Phl p 11 is a pollen allergen from timothy grass, Phleum pratense. The site of interest runs across several strands, their neighboring loops and a short helix, mixing aromatic side chains with charged ones.

Target sequence: DKGPGFVVTGRVYCDPCRAGFETNVSHNVQGATVAVDCRPFNGGESKLKAEATTDGLGWYKIEIDQDHQEEICEVVLAKSPDTTCSEIEEFRDRARVPLTSNNGIKQQGIRYANPIAFFRKEPLKECGGILQAYDLRDAPETP

The starting design is a helical minibinder of 88 residues: MSEEEKEEERFKQEVSQEIEEMKNALNGLKEAGNDPLLAPLYIYALEILRELEIDIAYFKIKSKERDVIKKKLKFLKEIIEILKKKLQ

Predicted structure:
């Protein structure tokens, strides 16, 4: 199978404060399972294309050997190895990644995805002060 | 062109203009990346901006997804305001 060859890479962390972004109390998650799912632009079901696990620094690499034109592709959290930090929330559970050799992308097949995160069910005690420092009012929700 | 495709094109053009404005604003706030407190929030703003750029450049945007993109834009604008306040 000799498609255009993409390597999707990104990082998984634990967000113990449910901030929606990494803070000084966050940590990388080794051994997390992530998946690449793609769905057609016109609607329809997402289909699993590949899976991987994160390394000791929380990074994953997923090889994709086909061009996914006219599909919305995302890296999606599947499973946390850390039972204390295993909650999945829609606003940080996935990152969109273009998996096409469209003329607008000239990179050498490497596709970096934004970091994604598991959340603790119960925030750490220091999280109140950490969140207050940022004065955030809303978090985005995904469809 | 269908009505949906015309609306999608208009939406993408409007979002592209907003993305450029926010990119310029974040460039003016890049000192936040050197502040241990603000750097994580500044990086998050850059991540939101990057995902917005991907959304409009490479994907078709249906009406439901337009609402999601609008929420991302609103949140990014709020983050920029927070950064401005804290940097003076």

All structures and binding effects here are model predictions, not experimental findings. Each mutant is built from the current lead, the best design so far, and compared with it.

## Mutant 1: L41M, E51Y

Problem: On binder helix 2, L41 rests against target F21 and Y134, and E51 hydrogen-bonds to the backbone of target R96. What is the expected affinity change for L41M with E51Y?

Solution: A large predicted decrease. The model cannot place the binder reliably, leaving no new contacts to interpret. Tyrosine may fit poorly beside the target strand, though methionine could also be responsible.

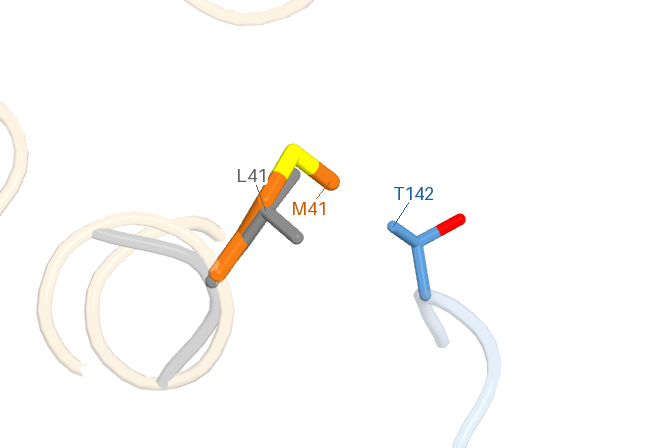
L41M near target T142, with the old binder overlaid on the new pose; old side chains are gray, new ones orange and target residues blue. The close-ups each come from a single predicted structure, whose polar contacts are dashed; the text follows the consensus of the predictions, so the two can differ.

## Mutant 2: L37W, D55Q, F75M

Problem: Binder loop residue L37 touches target A133 and Y134, D55 on helix 2 forms a salt bridge with target R96, and F75 on helix 3 has no lasting contact. What happens to binding with L37W, D55Q and F75M?

Solution: It likely drops sharply, and the binding mode becomes uncertain. Losing the charge pair or crowding the loop could each explain this.

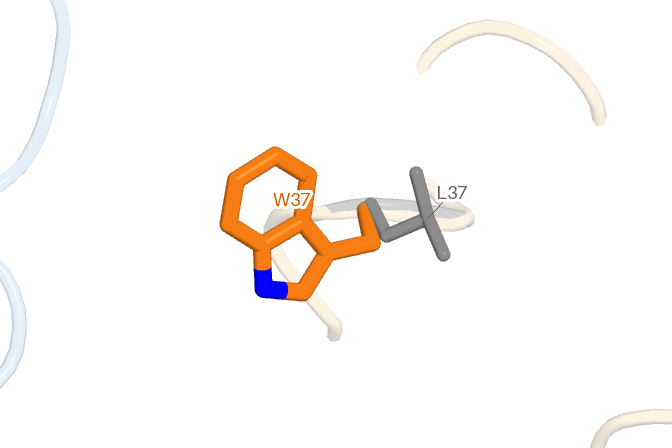
L37W, with the old binder overlaid on the new pose.

## Mutant 3: V68W, F75Q

Problem: Neither V68 nor F75, both on binder helix 3, consistently reaches the target. What are V68W and F75Q likely to do to binding?

Solution: Likely enhance it, making this the current lead. W68 lies against target F91 and R96, while Q75 stays out of contact. The broad indole ring plausibly spans a gap that valine cannot, but removing F75 may also help.

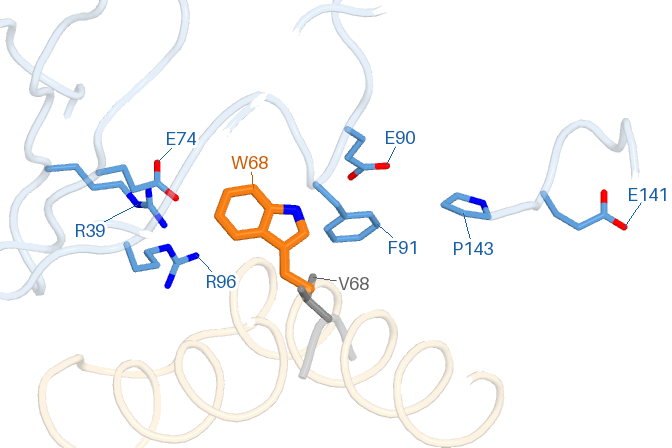
V68W among target residues including E90, F91 and R96.

## Mutant 4: G33E, A57K

Problem: G33 on binder helix 1 has no lasting contact, and A57 on helix 2 grazes target N103. How does binding shift, if at all, with G33E and A57K?

Solution: Slightly upward in the prediction, so both join the current lead. W68 now also touches target E90, but neither new side chain engages the target, so the cause is unclear.

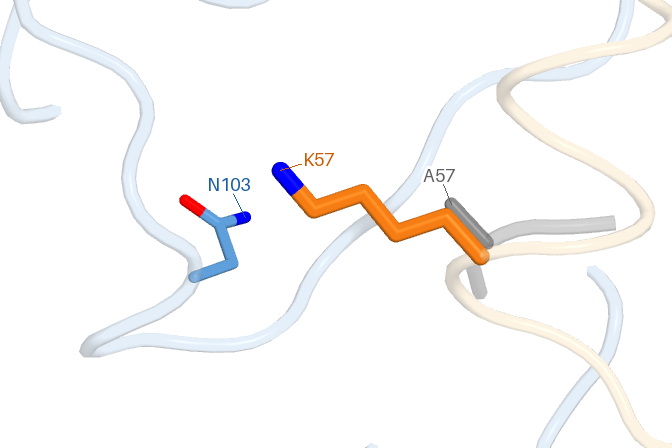
A57K beside target N103.

## Mutant 5: M22F, Y58Q

Problem: M22 on binder helix 1 is off the interface, while Y58 on helix 2 leans on target P98 and N103. What affinity change is expected from M22F and Y58Q?

Solution: None to speak of is predicted, and the lead stays. F22 finds no partner. Q58 meets target F41 and I72 and hydrogen-bonds to target R96, while binder F59 and K60 lose contacts there. The gains and losses may cancel.

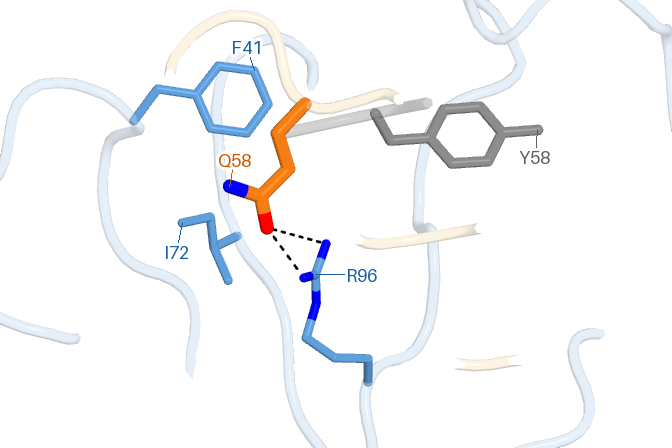
Y58Q with target F41, I72 and R96, the old binder overlaid on the new pose.

## Mutant 6: R50S, E65D

Problem: R50 on binder helix 2 hydrogen-bonds to the target's N114 and Y112 backbone. E65 on helix 3 pairs with target R39 and touches target I72. What happens to binding with R50S and E65D?

Solution: It likely goes down. D65 keeps the salt bridge but loses the packing, and S50 loses contact altogether. Both positions may need longer side chains.

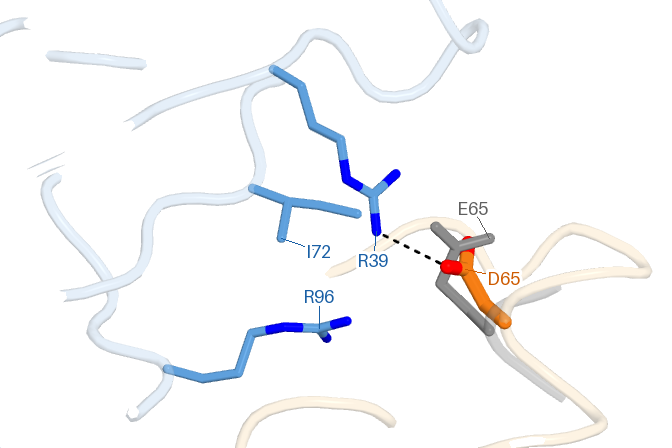
E65D with target R39, I72 and R96.

## Mutant 7: K23R, D55S, W68I

Problem: Binder K23 on helix 1 is off the interface, D55 pairs with target R96, and W68 rests on target E90 and F91. What are K23R, D55S and W68I likely to do to binding?

Solution: Likely diminish it greatly. No dependable complex emerges. Serine cannot replace aspartate's charge, which makes D55S a suspect, though it is not tested alone.

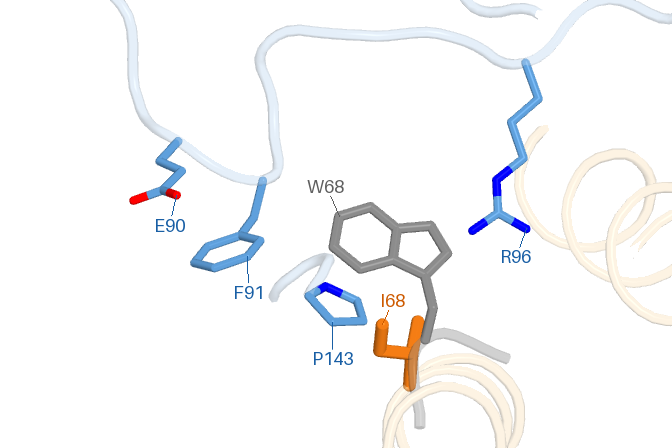
W68I with target E90, F91, R96 and P143.

## Mutant 8: I82Y, K86I

Problem: On binder helix 3, I82 brushes target Y134 and L136. Binder K86 hydrogen-bonds to the target's A133 backbone, touches its Y134 and pairs with its D135. How does binding shift with I82Y and K86I?

Solution: Steeply downward in the model, with no trustworthy placement. Isoleucine cannot make lysine's polar interactions, and tyrosine may crowd this end of the site.

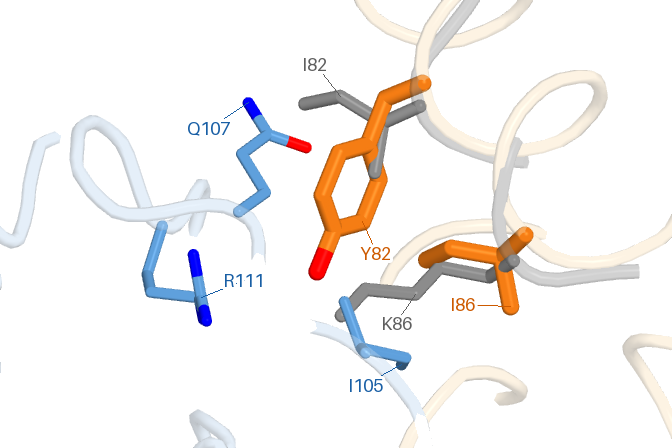
K86I and I82Y with target I105, Q107 and R111, the old binder overlaid on the new pose.

## Mutant 9: L37F, Y58V

Problem: Binder L37 touches target A133 and Y134, with a backbone hydrogen bond to the latter. Binder Y58 covers target P98 and N103. What is the expected affinity change for L37F and Y58V?

Solution: Essentially none is predicted, so neither is kept. F37 preserves leucine's contacts, while V58 touches only target N103. Position 58 apparently can do without a ring.

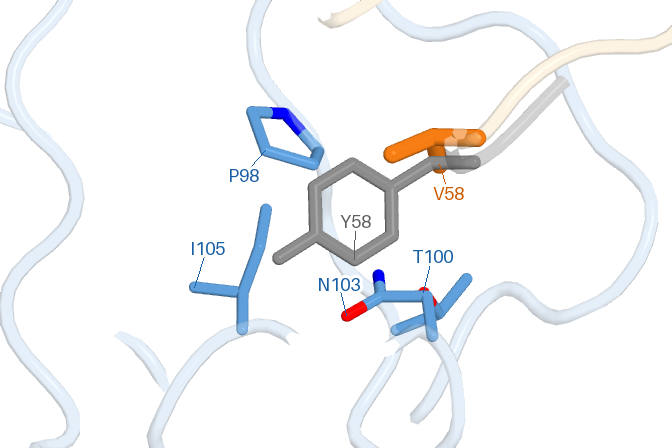
Y58V with target P98, T100, N103 and I105.

## Mutant 10: L41I, D55E, K86Y

Problem: Binder L41 sits against target F21 and Y134, while binder D55 and K86 pair with target R96 and D135, respectively. What happens to binding with L41I, D55E and K86Y?

Solution: It likely falls a long way, and the binder's position is unresolved. Tyrosine removes a positive charge, and even the two conservative substitutions change branching or reach, so any could contribute.

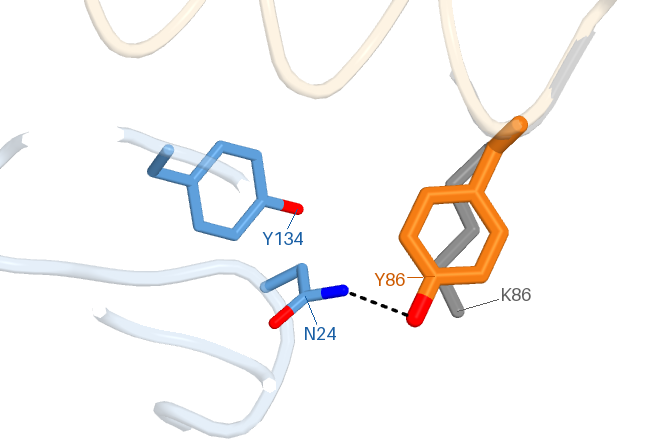
K86Y with target N24 and Y134, the old binder overlaid on the new pose.

## Mutant 11: I54V, K60L, W68K

Problem: Binder I54 on helix 2 touches target P98, loop residue K60 touches target F41, and W68 meets target E90 and F91. What are I54V, K60L and W68K likely to do to binding?

Solution: Likely weaken it. V54 and L60 keep their partners, but K68 lands near target R39 and R96. Repulsion between positive charges is a plausible cause.

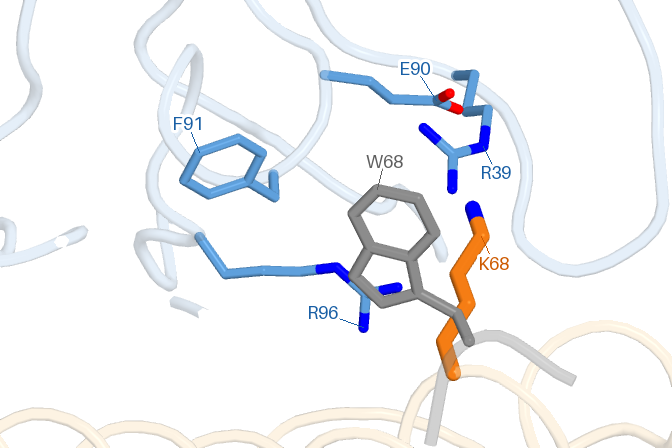
W68K with target R39, E90, F91 and R96.

## Mutant 12: Y58E, F59M

Problem: Binder Y58 contacts target P98 and N103, and F59 in the following loop nestles against target F41, I72 and R96. How does binding shift with Y58E and F59M?

Solution: Downward, by prediction. E58 gains a salt bridge to target R96, but M59 loses that arginine and W68 leaves target E90 and F91. The added charge pair may not repay the disturbed packing.

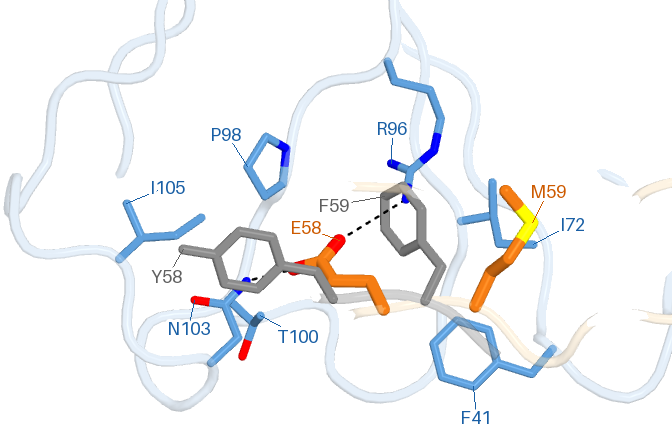
F59M and Y58E with target residues including F41, I72, R96, P98 and N103.

## Mutant 13: Y44D, E47S, F59Y

Problem: On binder helix 2, Y44 lies against target F21 and R92, and E47 against target N114 and P115. Binder F59 meets target F41, I72 and R96. What affinity change is expected from Y44D, E47S and F59Y?

Solution: A large predicted decrease, with no reliable docking. Shrinking positions 44 and 47 together probably strips packing from the helix.

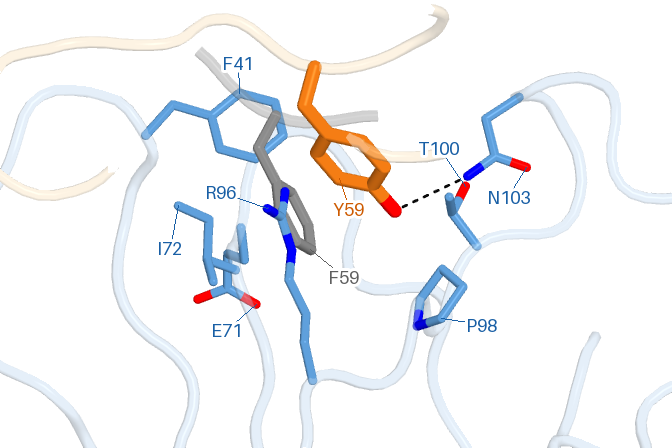
F59Y with target residues including F41, I72 and R96.

## Mutant 14: F59Y, W68I

Problem: Binder F59 rests on target F41, I72 and R96, and binder W68 on target E90 and F91. What happens to binding with just F59Y and W68I?

Solution: It likely stays put, and the lead is unchanged. Y59 retains target F41 and I72, while I68 only skims target R39 and R96. New polar contacts, including binder E65 pairing with target R96, may compensate. This tolerance suggests that other substitutions drive the predicted losses in mutants 7 and 13.

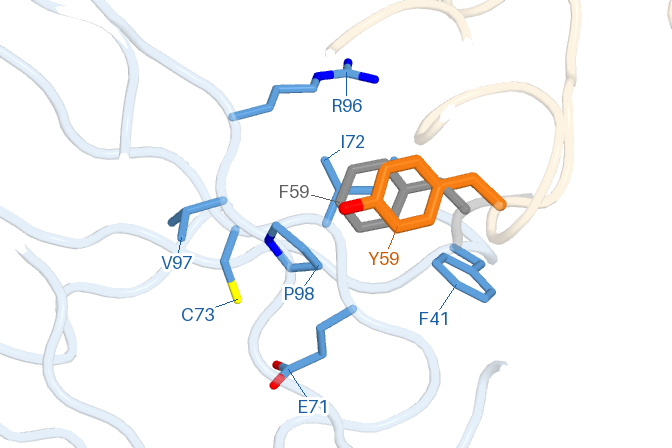
F59Y with target residues including F41, E71, I72 and R96.

## Mutant 15: I43D, Q75F

Problem: Neither I43 on binder helix 2 nor Q75 on helix 3 holds a target contact. What are I43D and Q75F likely to do to binding?

Solution: Likely diminish it. F75 reaches P140, T142 and P143 in the target's tail, while D43 stays out of contact. The contacts do not explain the loss, though aspartate may destabilize the helix.

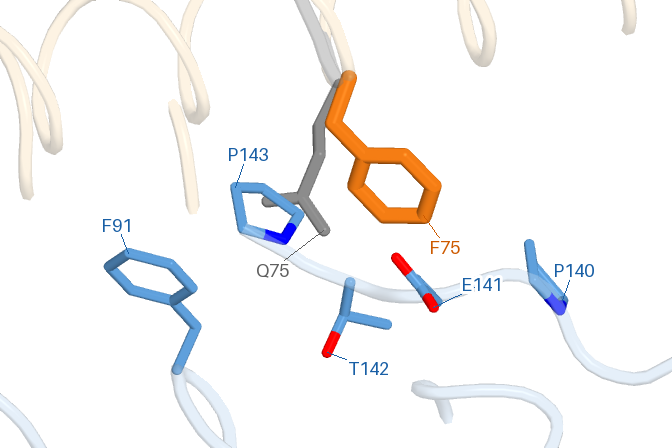
Q75F with target F91 and P140 through P143.

## Mutant 16: I54Y, K86W

Problem: Binder I54 touches target P98, and binder K86 engages target A133, Y134 and D135. How does binding shift with I54Y and K86W?

Solution: Far downward in the prediction. Y54 still meets target P98, but W86 trades lysine's hydrogen bond and salt bridge for packing against target L136. That exchange is probably costly, although extra bulk at 54 may matter too.

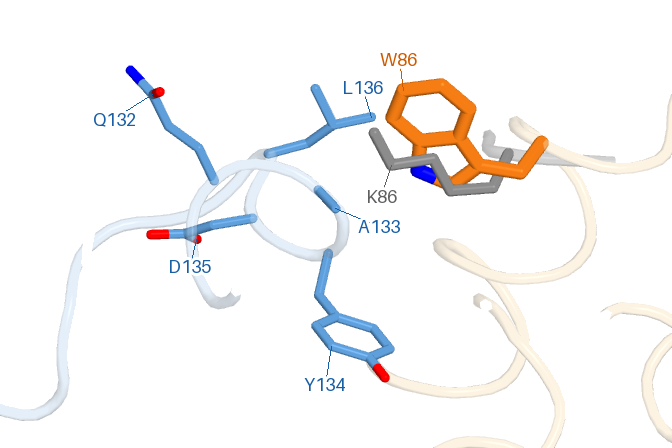
K86W with target Q132 through L136.

## Mutant 17: I61L, Q75K, E78A

Problem: Binder loop residue I61 and helix 3 residues Q75 and E78 all lack lasting target contacts. What is the expected affinity change for I61L, Q75K and E78A?

Solution: A predicted increase, and all three enter the current lead. K75 lies against target F91, binder K62 hydrogen-bonds to the backbone of target N42, and binder E65 pairs with target R96. Lysine's long hydrocarbon stem may suit the ring, and the loop may settle better, but no single substitution can take the credit.

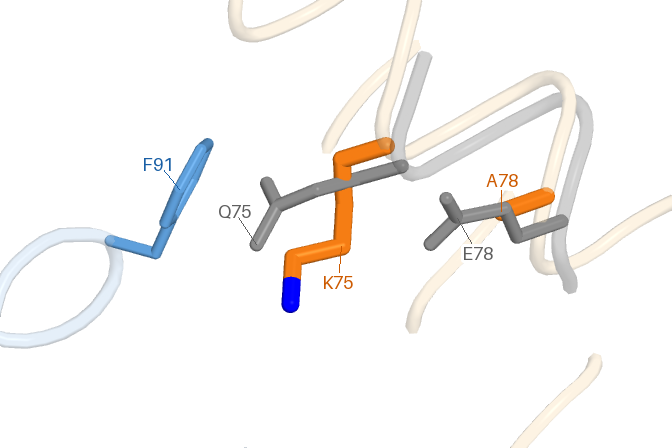
Q75K and E78A with target F91.

## Mutant 18: L61I, W68I, K75F

Problem: Binder L61 is off the interface, W68 covers target E90 and F91, and K75 also touches target F91. What happens to binding with L61I, W68I and K75F?

Solution: It likely goes down. F75 keeps target F91, but I68 only grazes target R96. Binder K62 loses its hydrogen bond, and binder E47 its salt bridge to target R92. Since mutant 14 tolerates W68I, the other substitutions or the combination may be responsible.

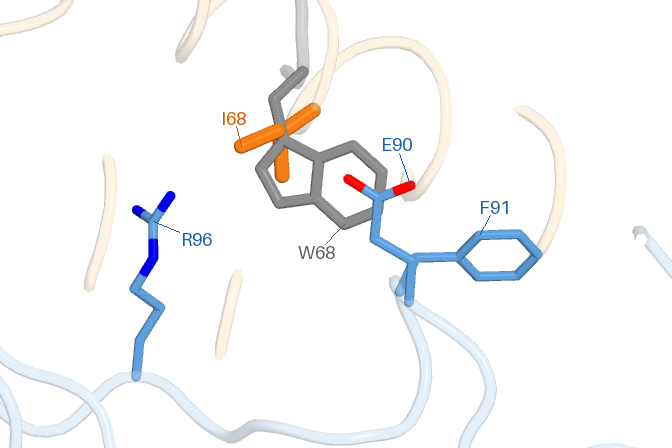
W68I with target E90, F91 and R96.

## The final design

Mutant 17 ranks best overall, with predicted binding far better than the start. Relative to that design, it carries G33E, A57K, I61L, V68W, F75K and E78A.

Final sequence: MSEEEKEEERFKQEVSQEIEEMKNALNGLKEAENDPLLAPLYIYALEILRELEIDIKYFKLKSKERDWIKKKLKKLKAIIEILKKKLQ

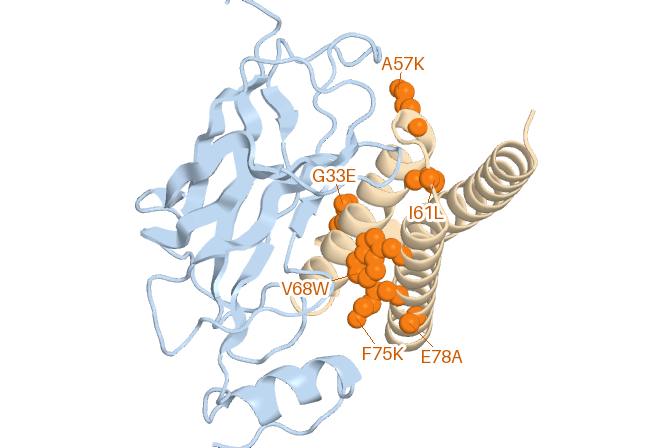
The final complex, with the target pale blue, the binder pale orange and side chains that differ from the start as orange spheres.

## What Phl p 11 wants from a binder

Because every mutant combines substitutions, preferences at single positions are inferences. Along binder helix 2, the predictions favor hydrophobic packing interspersed with polar links: L41 and Y44 against target F21, I54 against target P98, long E47 and R50 side chains near target N114, and acidic E51 and D55 at target R96.

In the binder's loops, they favor leucine or phenylalanine at 37 against target Y134, and an aromatic ring at 59 against target F41 and I72. Position 58 is more forgiving, accepting glutamine or valine. On helix 3, they favor E65 facing target R39 and R96, W68 and K75 against target F91, and K86 paired with target D135. Isoleucine can serve at 68 in at least one setting.

The predictions argue against replacing binder D55 or K86, shortening the side chains at 44, 47 and 50, or putting a positive charge at 68 beside the target's arginines.